# Designing a minibinder for a DUF7793 domain-containing protein from Herpetosiphon

Target sequence: MTMYSRQIDAQTRTAQFSYDPRGILWIISLPAAQESPADATENVAVMQRLLANRPNSAVILDMRALEAIDREARHIYTSGDTKFPTRALAIVVESATSRITGNLYMTISRGSGRPTRMFQTPADAEIWAVNQLN

Starting binder sequence: MTLKKMIKNAKDPKDKKKLKEIKKVLDENPPRVAKKVKKLGYSEEDAKDTLDSLGVMAAFEGDGDKSLKDLKKVLKEFK

In silico complex, binder last:
Amino acid sequence: MTMYSRQIDAQTRTAQFSYDPRGILWIISLPAAQESPADATENVAVMQRLLANRPNSAVILDMRALEAIDREARHIYTSGDTKFPTRALAIVVESATSRITGNLYMTISRGSGRPTRMFQTPADAEIWAVNQLN
Amino acid sequence: MTLKKMIKNAKDPKDKKKLKEIKKVLDENPPRVAKKVKKLGYSEEDAKDTLDSLGVMAAFEGDGDKSLKDLKKVLKEFK
């Protein structure tokens, strides 16, 4: 097995979910995904199920393949009742230059209740997320 | 995902308008950010990418004026 989890624990219409033994939930957008509010609701339910008995977890959300997500879908992820009780959230987007802007992302994410950072690659996100769990 | 893609693919006109407002704020600040990151040894492209990723993050925070307020607050840190 590689250091990246290849075991898929769930797949929705828009995302693939893998929980690895270090306490990292990987959420990877499927190719050209376009998220409706129903998709966001489905994804939140999967996240909650996979994290229900795993309080010391971090999430890596790889959005590089995501093509669209409407305001209502974004709202579902950010509403107070669906916020995830995780130690850290790493977001992978192709435009992130995390070394320049690490603290800047935290300013925007201050209301999230957990350290949140953006990364250009899954490998950099992984290193940071593992460190947050120690 | 990029802010450009979010704007291109937005179906709700009110959402699209707000995303464009976020992008306008970002586009008005590249010279200042580029100058500062260049002194740190990074490229102008890195500055543009940084601003885009901040725009994506701001768009996820919520709708309305809160996202723009927080983004403008962050951009002051480059002064």
């Amino acid at each position: 097995m590689t250091m990246y989890s290849r075991q898929i624990d769930a797949q929705t219409r828009t995302a693939q979910f893998s929980y690895d033994p270090r306490g990292i939930l990987w959420i990877i957008s499927l190719p050209a995904a376009q998220e409706s509010p129903a998709d966001a609701t489905e994804n939140v339910a999967v996240m909650q199920r996979l994290l229900a008995n795993r309080p010391n977890s971090a999430v890596i959300l790889d959005m590089r393949a995501l093509e669209a997500i409407d305001r209502e879908a974004r709202h579902i992820y950010t509403s107070g009742d669906t916020k995830f009780p995780t130690r850290a959230l790493a977001i992978v987007v192709e435009s992130a230059t995390s070394r320049i802007t690490g603290n800047l992302y935290m300013t925007i994410s201050r209301g999230s209740g957990r350290p949140t950072r953006m990364f250009q690659t899954p490998a950099d996100a992984e290193i940071w997320a593992v460190n947050q769990l120690n | 995902m990029t802010l450009k893609k979010m704007i291109k693919n937005a179906k709700d006109p009110k959402d699209k308008k707000k995303l464009k407002e976020i992008k306008k704020v970002l586009d008005e600040n590249p010279p200042r950010v580029a100058k500062k990151v260049k002194k740190l040894g990074y490229s102008e492209e890195d500055a543009k990418d940084t601003l885009d990723s901040l725009g994506v993050m701001a768009a996820f925070e919520g709708d309305g004026d809160k996202s723009l307020k927080d983004l403008k607050k962050v951009l002051k840190e480059f002064k």

All structures here are computer models, and the effects on binding are predicted from them rather than measured.

## Around target Ile100 and Leu104

Round 1. Binder Lys11 grazes target Asp70, Tyr42 rests on target Ile100, and Thr50 hydrogen-bonds to target Thr97 and touches Thr101. How would mutating Lys11 to Asn, Tyr42 to Val and Thr50 to Ile change the interaction?

Result: It would weaken it greatly, by prediction, and no reliable pose emerges. Isoleucine lacks threonine's hydrogen-bonding hydroxyl, which may matter, but the three effects cannot be separated. The starting binder remains the working design.

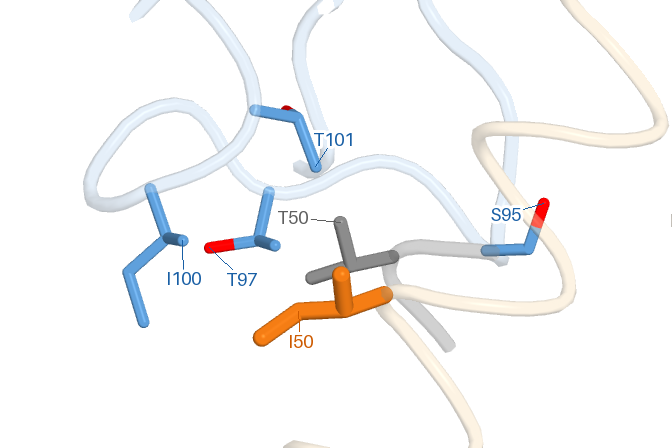
Thr50 to Ile near target Ser95, Thr97, Ile100 and Thr101, with the old side chain gray, the new one orange and target residues blue. Dashes in these pictures mark polar contacts in a single prediction; the text follows the consensus of the predictions, so the two can differ.

Round 2. Binder Tyr42 lies against target Ile100, while Asp70 on binder helix 5 brushes target Ile108. Does mutating Tyr42 to Leu and Asp70 to Trp affect binding?

Result: It seems to: predicted binding weakens, and the pair is dropped. Bulky tryptophan may fit poorly at this edge, though the binder's placement is too uncertain to tell.

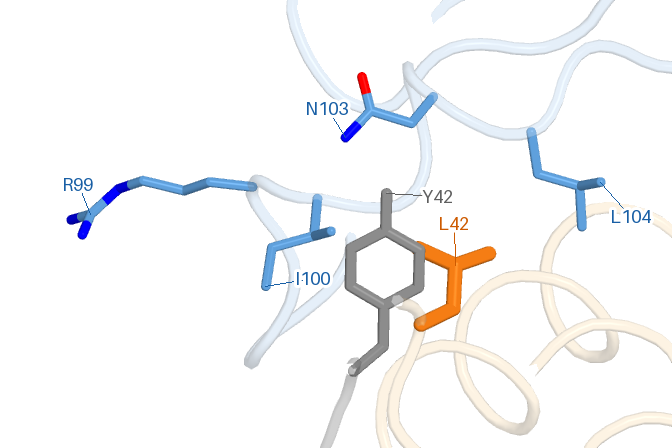
Tyr42 to Leu beside target Arg99, Ile100, Asn103 and Leu104.

Round 3. Phe78, near the binder's C-terminus, covers target Leu104. Would mutating Phe78 to Leu push affinity up or down?

Result: Far down in the prediction, with no dependable pose, so Phe78 stays. Both side chains are nonpolar, which suggests that the size and flat shape of the phenyl ring matter here.

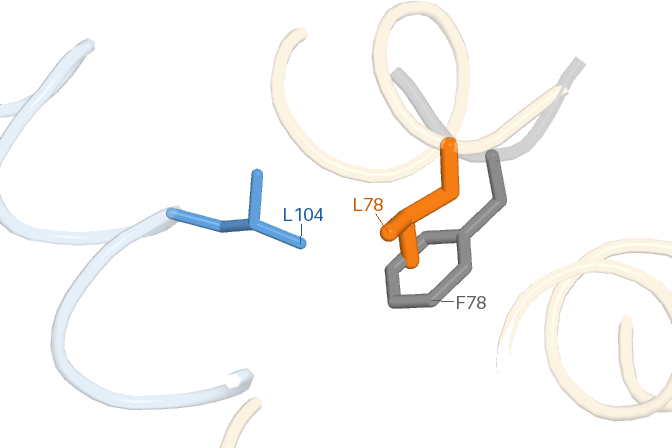
Phe78 to Leu next to target Leu104.

Round 4. Binder Val37 and Tyr42 both touch target Ile100, and Leu54 on binder helix 4 meets target Leu104, Tyr105 and Ile108. Will the target be bound less tightly after mutating Val37 to Met, Tyr42 to Lys and Leu54 to Ile?

Result: No, about equally tightly in the model, and the working design is unchanged. Met37 finds no lasting partner, Lys42 only skims target Ser98, and Ile54 keeps target Leu104 and Ile108. Binder Leu40 now reaches target Ile100 and binder Met1 reaches target Ile69, perhaps offsetting the losses.

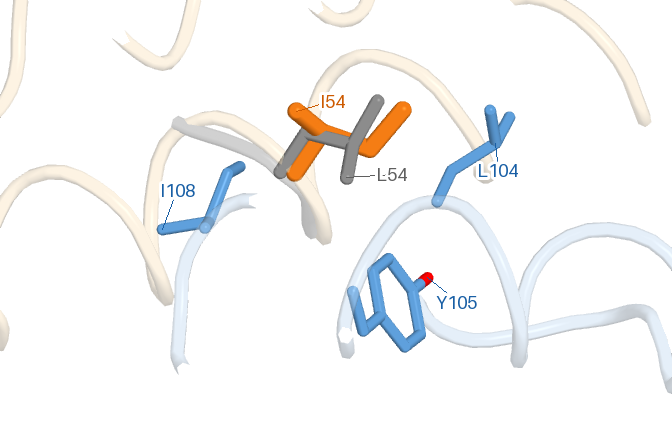
Leu54 to Ile among target Leu104, Tyr105 and Ile108.

## Target Arg74 and the face of binder helix 4

Round 5. Binder Lys11 grazes target Asp70, Asp15 lies along target Arg71 and forms a salt bridge with Arg74, and Glu61 touches target Ile108. Will mutating Lys11 to Ala, Asp15 to Asn and Glu61 to Gln let the binder engage more strongly?

Result: No, far less strongly, the model predicts, and the set is discarded. No credible pose remains. Neutral asparagine cannot form the salt bridge, a plausible cause, although all three mutations remove a charge.

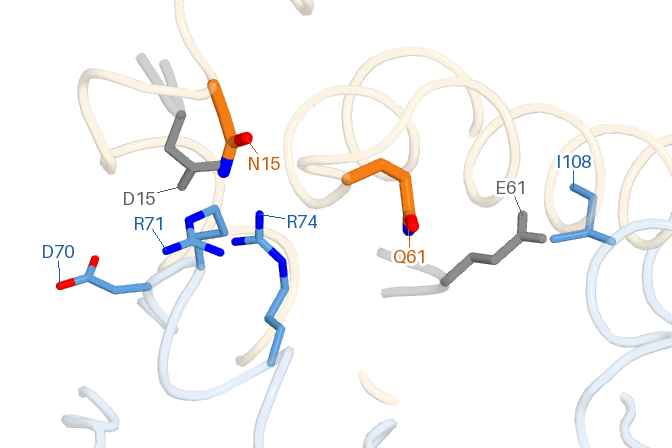
Glu61 to Gln and Asp15 to Asn, overlaid on the earlier pose, with target Asp70, Arg71, Arg74 and Ile108.

Round 6. Binder Val56 sits against target Met118, Asp63 just reaches target Arg71, and Phe78 covers target Leu104. How would mutating Val56 to Tyr, Asp63 to Ser and Phe78 to Trp change the interaction?

Result: It would weaken it sharply, by prediction, leaving no trustworthy pose, and nothing is kept. The larger rings at 56 and 78 may crowd the interface, but neither is tested alone.

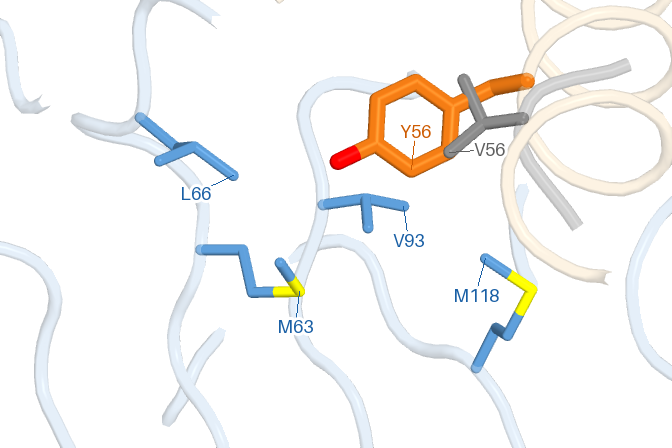
Val56 to Tyr near target Met63, Leu66, Val93 and Met118.

Round 7. Phe60 on binder helix 4 nestles against target Met63, Ile69 and Arg74. Does mutating Phe60 to Asp affect binding?

Result: It seems to: predicted binding weakens greatly and the pose becomes uncertain, so Phe60 stays. Aspartate might pair with target Arg74, but it probably cannot replace a large ring against methionine and isoleucine, and burying a charge is costly.

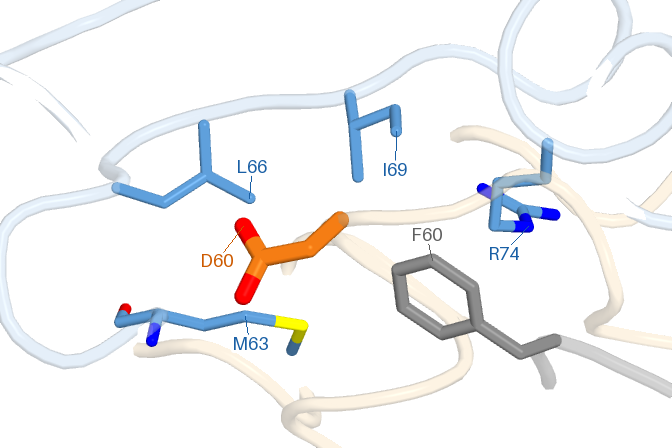
Phe60 to Asp, overlaid on the earlier pose, with target Met63, Leu66, Ile69 and Arg74.

Round 8. Binder Tyr42 rests on target Ile100, and Met57 on binder helix 4 reaches target Ile91, Ile108, Ser109, Thr116 and Met118. Would mutating Tyr42 to Gly and Met57 to Phe push affinity up or down?

Result: Up, according to the model, and both mutations enter the working design. Gly42 hardly meets target Ile100, while Phe57 settles among target Val93, Tyr105, Met106, Met118 and Phe119. The binder's Phe60 backbone also gains a hydrogen bond to target Thr78, though binder Thr2 loses target Glu94. A rigid ring plausibly suits this hydrophobic pocket, but the credit belongs to the pair.

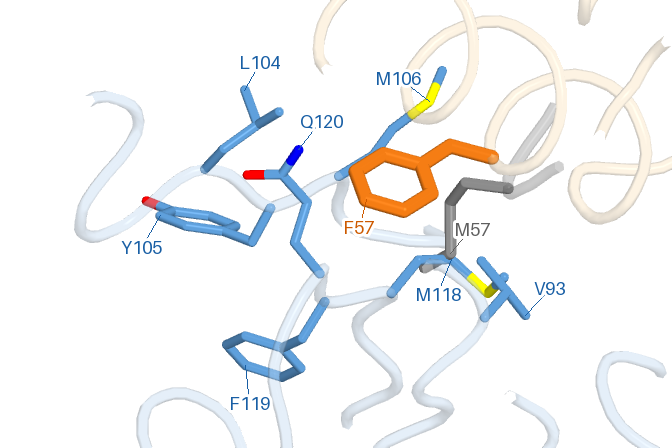
Met57 to Phe among target Val93, Leu104, Tyr105, Met106, Met118, Phe119 and Gln120.

Round 9. Binder Thr50 touches target Thr101, Asp52 sits near the like charge of target Glu94, and Val56 now meets target Val93. Will the target be bound less tightly after mutating Thr50 to Asn, Asp52 to Tyr and Val56 to Phe?

Result: Yes, less tightly in the prediction, with no settled pose, and the set is dropped. Any relief of charge repulsion may be outweighed by added bulk on helix 4.

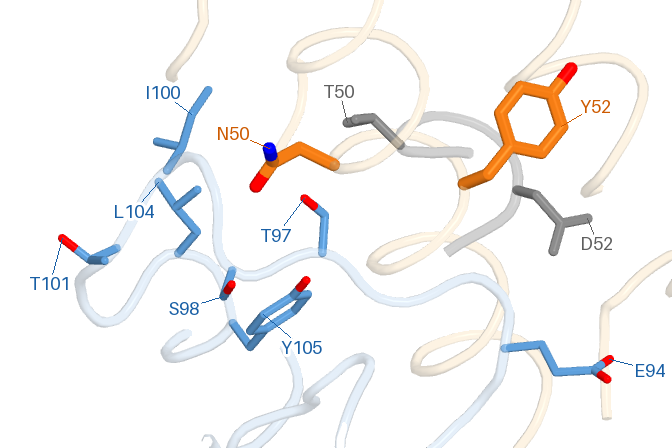
Thr50 to Asn and Asp52 to Tyr near target Glu94, Thr97, Thr101 and Tyr105.

## The binder loops on either side of helix 4

Round 10. Binder Gly41 skims target Arg99 and Ile100, and Glu61 lightly touches target Met106 and Ile108. Will mutating Gly41 to Ala and Glu61 to Met let the binder engage more strongly?

Result: No, much less strongly by prediction, and neither is kept. No reliable pose emerges, and such faint contacts do not explain the loss. The loops may need glycine's flexibility or glutamate's charge.

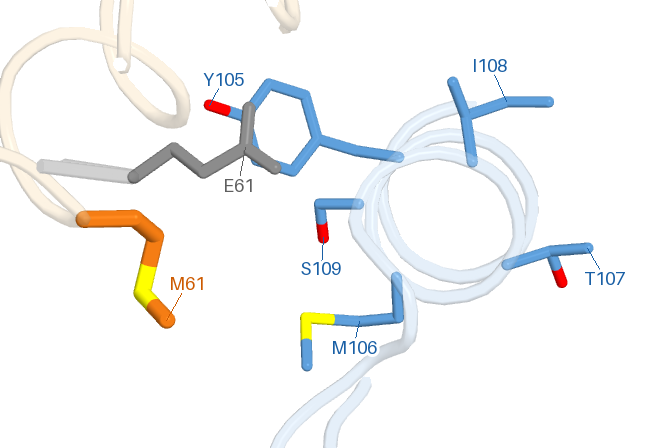
Glu61 to Met beside target Tyr105, Met106, Thr107, Ile108 and Ser109.

Round 11. Binder Gly62, in the loop after helix 4, has no lasting contact with the target. How would mutating Gly62 to Pro change the interaction?

Result: It would strengthen it, the model predicts, and Pro62 joins the working design. The proline rests against target His75, and neighboring binder Glu61 now hydrogen-bonds to the backbone of target Ser109. Binder Phe57 gains target Gln120 and binder Met1 forms a backbone hydrogen bond with target Leu66, while the bonds to target Thr78 and the Glu67 backbone disappear. Proline probably both adds contact surface and stiffens the loop in a useful shape.

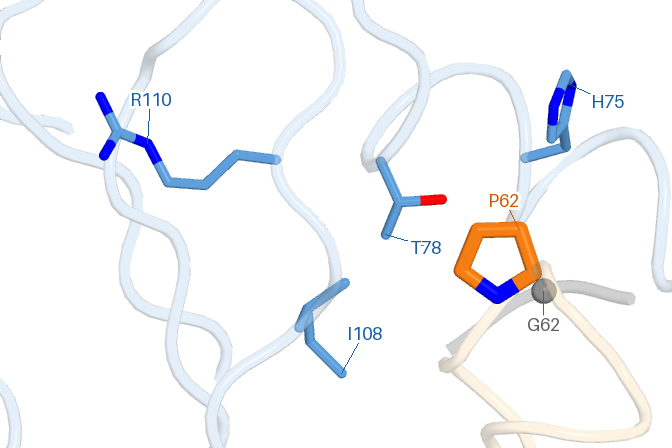
Gly62 to Pro near target His75, Thr78, Ile108 and Arg110.

Round 12. Binder Val37 brushes target Ile100 and Thr101, Gly42 brushes target Ile100, and Glu45 has no steady partner. Does mutating Val37 to Leu, Gly42 to Tyr and Glu45 to Lys affect binding?

Result: It seems to: predicted binding weakens, and the set is dropped. Tyr42 regains target Ile100, but binder Leu40 loses it, and neither Leu37 nor Lys45 holds a contact. The tyrosine may merely trade one contact for another.

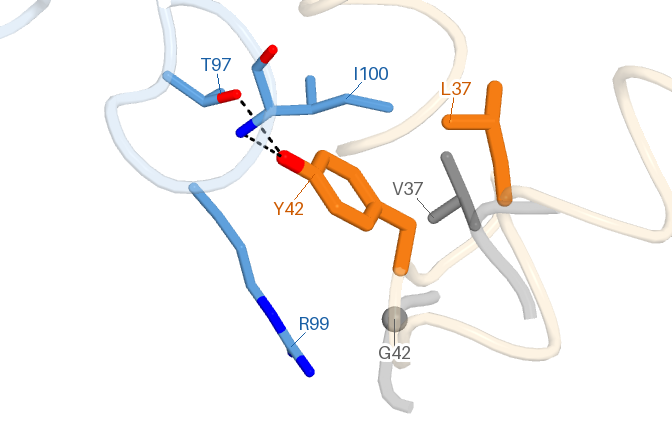
Gly42 to Tyr and Val37 to Leu near target Thr97, Arg99 and Ile100, with the old binder overlaid on the new pose.

## Target Ser109 and the pocket by Met106

Round 13. Binder Glu61 lies against target Ser109, hydrogen-bonding to both its backbone and its side chain. Would mutating Glu61 to Ile push affinity up or down?

Result: Down, in the prediction, so Glu61 stays. Ile61 leans on target Ile108 instead, and binder Phe60 gains target Thr78 but loses Ile91. The new nonpolar contact apparently cannot repay the lost hydrogen bonds.

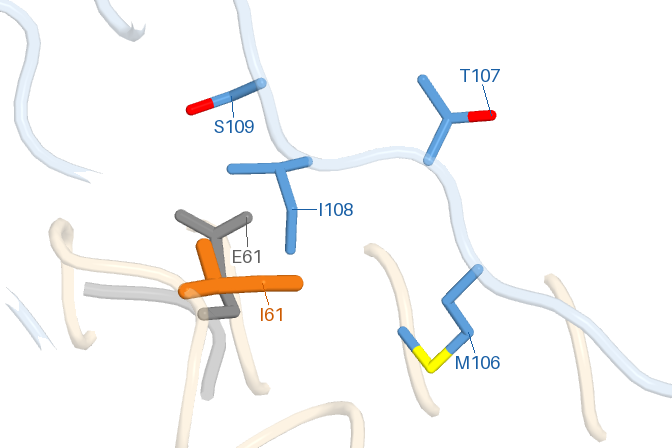
Glu61 to Ile beside target Met106, Thr107, Ile108 and Ser109.

Round 14. Binder Glu61 holds target Ser109, and Val74 on binder helix 5 touches target Met106. Will the target be bound less tightly after mutating Glu61 to Ile and Val74 to Ala?

Result: Yes, less tightly in the model, and the pair is discarded. The binder shifts, with Ile61 on target Ile108, Ala74 on target Thr107 and Ile108, and Val56 off target Val93. Since Ile61 is unfavorable alone, this says little against Ala74.

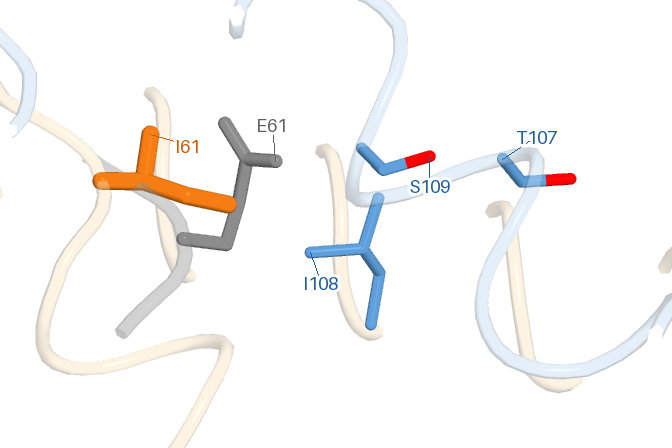
Glu61 to Ile near target Thr107, Ile108 and Ser109.

Round 15. Binder Ser53 touches target Glu94 and hydrogen-bonds to Gln120, while binder Phe57 fills the pocket lined by target Val93, Tyr105, Met106, Met118 and Phe119. Will mutating Ser53 to His and Phe57 to Arg let the binder engage more strongly?

Result: No, less strongly by prediction, and neither is kept. His53 touches target Ser95, Met118 and Gln120 without the hydrogen bond, and Arg57 retains only target Met106 and Met118. A flexible, charged side chain probably suits this pocket poorly, though His53 may share the blame.

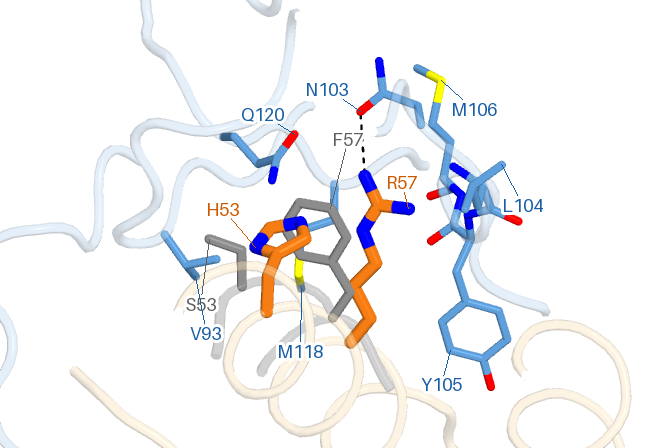
Phe57 to Arg and Ser53 to His among target Val93, Tyr105, Met106, Met118 and Gln120.

Round 16. Binder Gly42 grazes target Ile100, Asp49 touches target Ala96, and Glu61 bonds to target Ser109. How would mutating Gly42 to Tyr, Asp49 to Asn and Glu61 to Ile change the interaction?

Result: It would weaken it, the model predicts, so the working design stands. In a shifted pose, Tyr42 meets target Ile100 and Asn49 only skims target Ser95 and Thr97. Ile61 touches target Ile108 and Ser109, and its backbone bonds to target His75. The missing hydrogen bonds to Ser109 are again a likely cost.

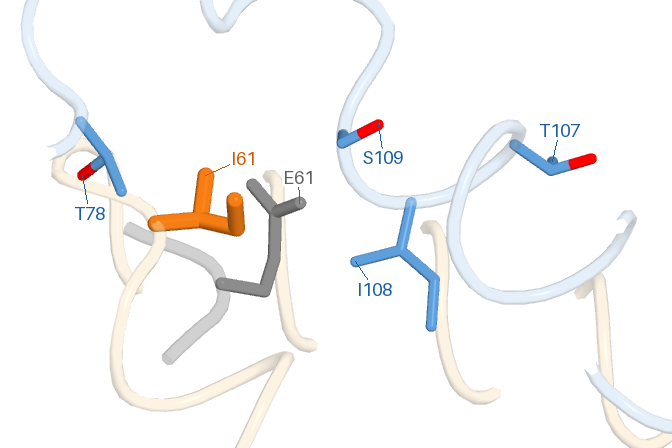
Glu61 to Ile with target Thr78, Thr107, Ile108 and Ser109.

## The target stretch from Ile100 to Met106

Round 17. Binder Asp15 touches target Arg71 and pairs with Arg74, Leu54 rests on target Leu104, and Leu71 brushes target Met106. Does mutating Asp15 to Ser, Leu54 to Tyr and Leu71 to Ile affect binding?

Result: It seems to: predicted binding weakens severely, no convincing pose remains, and the set is dropped. As in round 5, the salt bridge is removed, though a bulky Tyr54 could also be responsible.

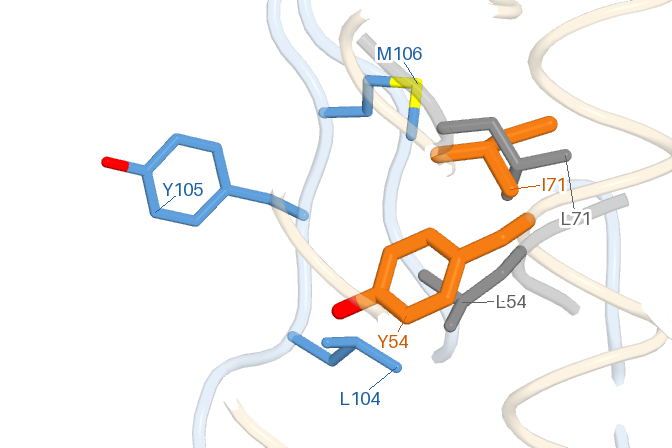
Leu54 to Tyr and Leu71 to Ile, overlaid on the earlier pose, with target Leu104, Tyr105 and Met106.

Round 18. On binder helix 3, Pro31 has no steady target contact and Val37 grazes target Ile100 and Thr101, while binder Val74 touches target Met106. Would mutating Pro31 to Glu, Val37 to Ile and Val74 to Ala push affinity up or down?

Result: Far up in the prediction, and all three enter the working design. Ile37 sits firmly against target Ile100, Ala74 only skims target Met106, and Glu31 has no lasting partner. Binder Met1 loses its bond to target Leu66, and binder Ser53 leaves target Glu94. Isoleucine may extend valine's reach while keeping its branched shape, and glutamate may steady helix 3, but the contacts do not explain so large a gain.

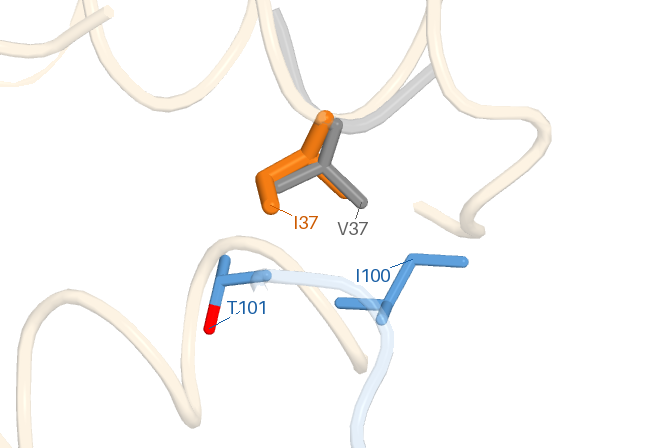
Val37 to Ile beside target Ile100 and Thr101.

## What this target wants from a binder

The best design overall carries Pro31 to Glu, Val37 to Ile, Tyr42 to Gly, Met57 to Phe, Gly62 to Pro and Val74 to Ala. It has a confidently modelled interface and is predicted to bind far better than the start.

Final binder sequence: MTLKKMIKNAKDPKDKKKLKEIKKVLDENPERVAKKIKKLGGSEEDAKDTLDSLGVFAAFEPDGDKSLKDLKKALKEFK

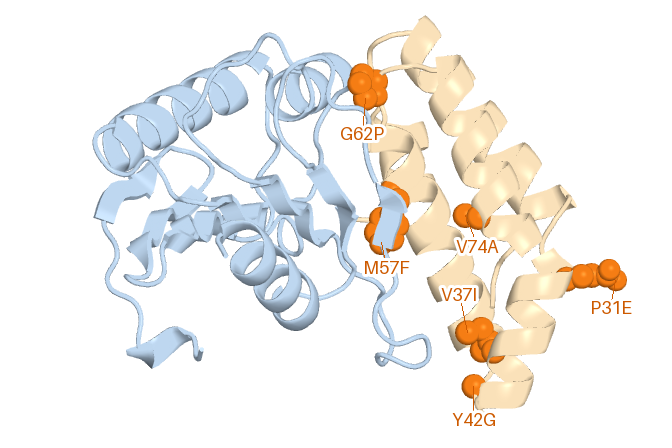
The final complex, with the target pale blue, the binder pale orange and side chains that differ from the start as orange spheres.

The predictions favor a hydrophobic center, with binder Phe57 in the pocket around target Tyr105, Met106 and Phe119, and binder Phe60 against target Met63, Arg74, Ile91 and Val93. Around it they favor well-fitted nonpolar groups on the binder: Phe78 and Leu54 on target Leu104, Ile37 and Leu40 on target Ile100, and Pro62 against target His75 and Thr78.

They also favor polar anchors, with binder Glu61 bonding to target Ser109, binder Asp15 to target Arg74, and binder Ser53 to target Gln120. Single mutations support binder positions 60, 61, 62 and 78, while the other preferences rest on combined changes or modelled contacts.

The predictions disfavor aspartate at binder position 60, isoleucine at 61 and leucine at 78. Less certainly, they argue against a charge at 57, a neutral residue at 15, and large rings at 54 or 56.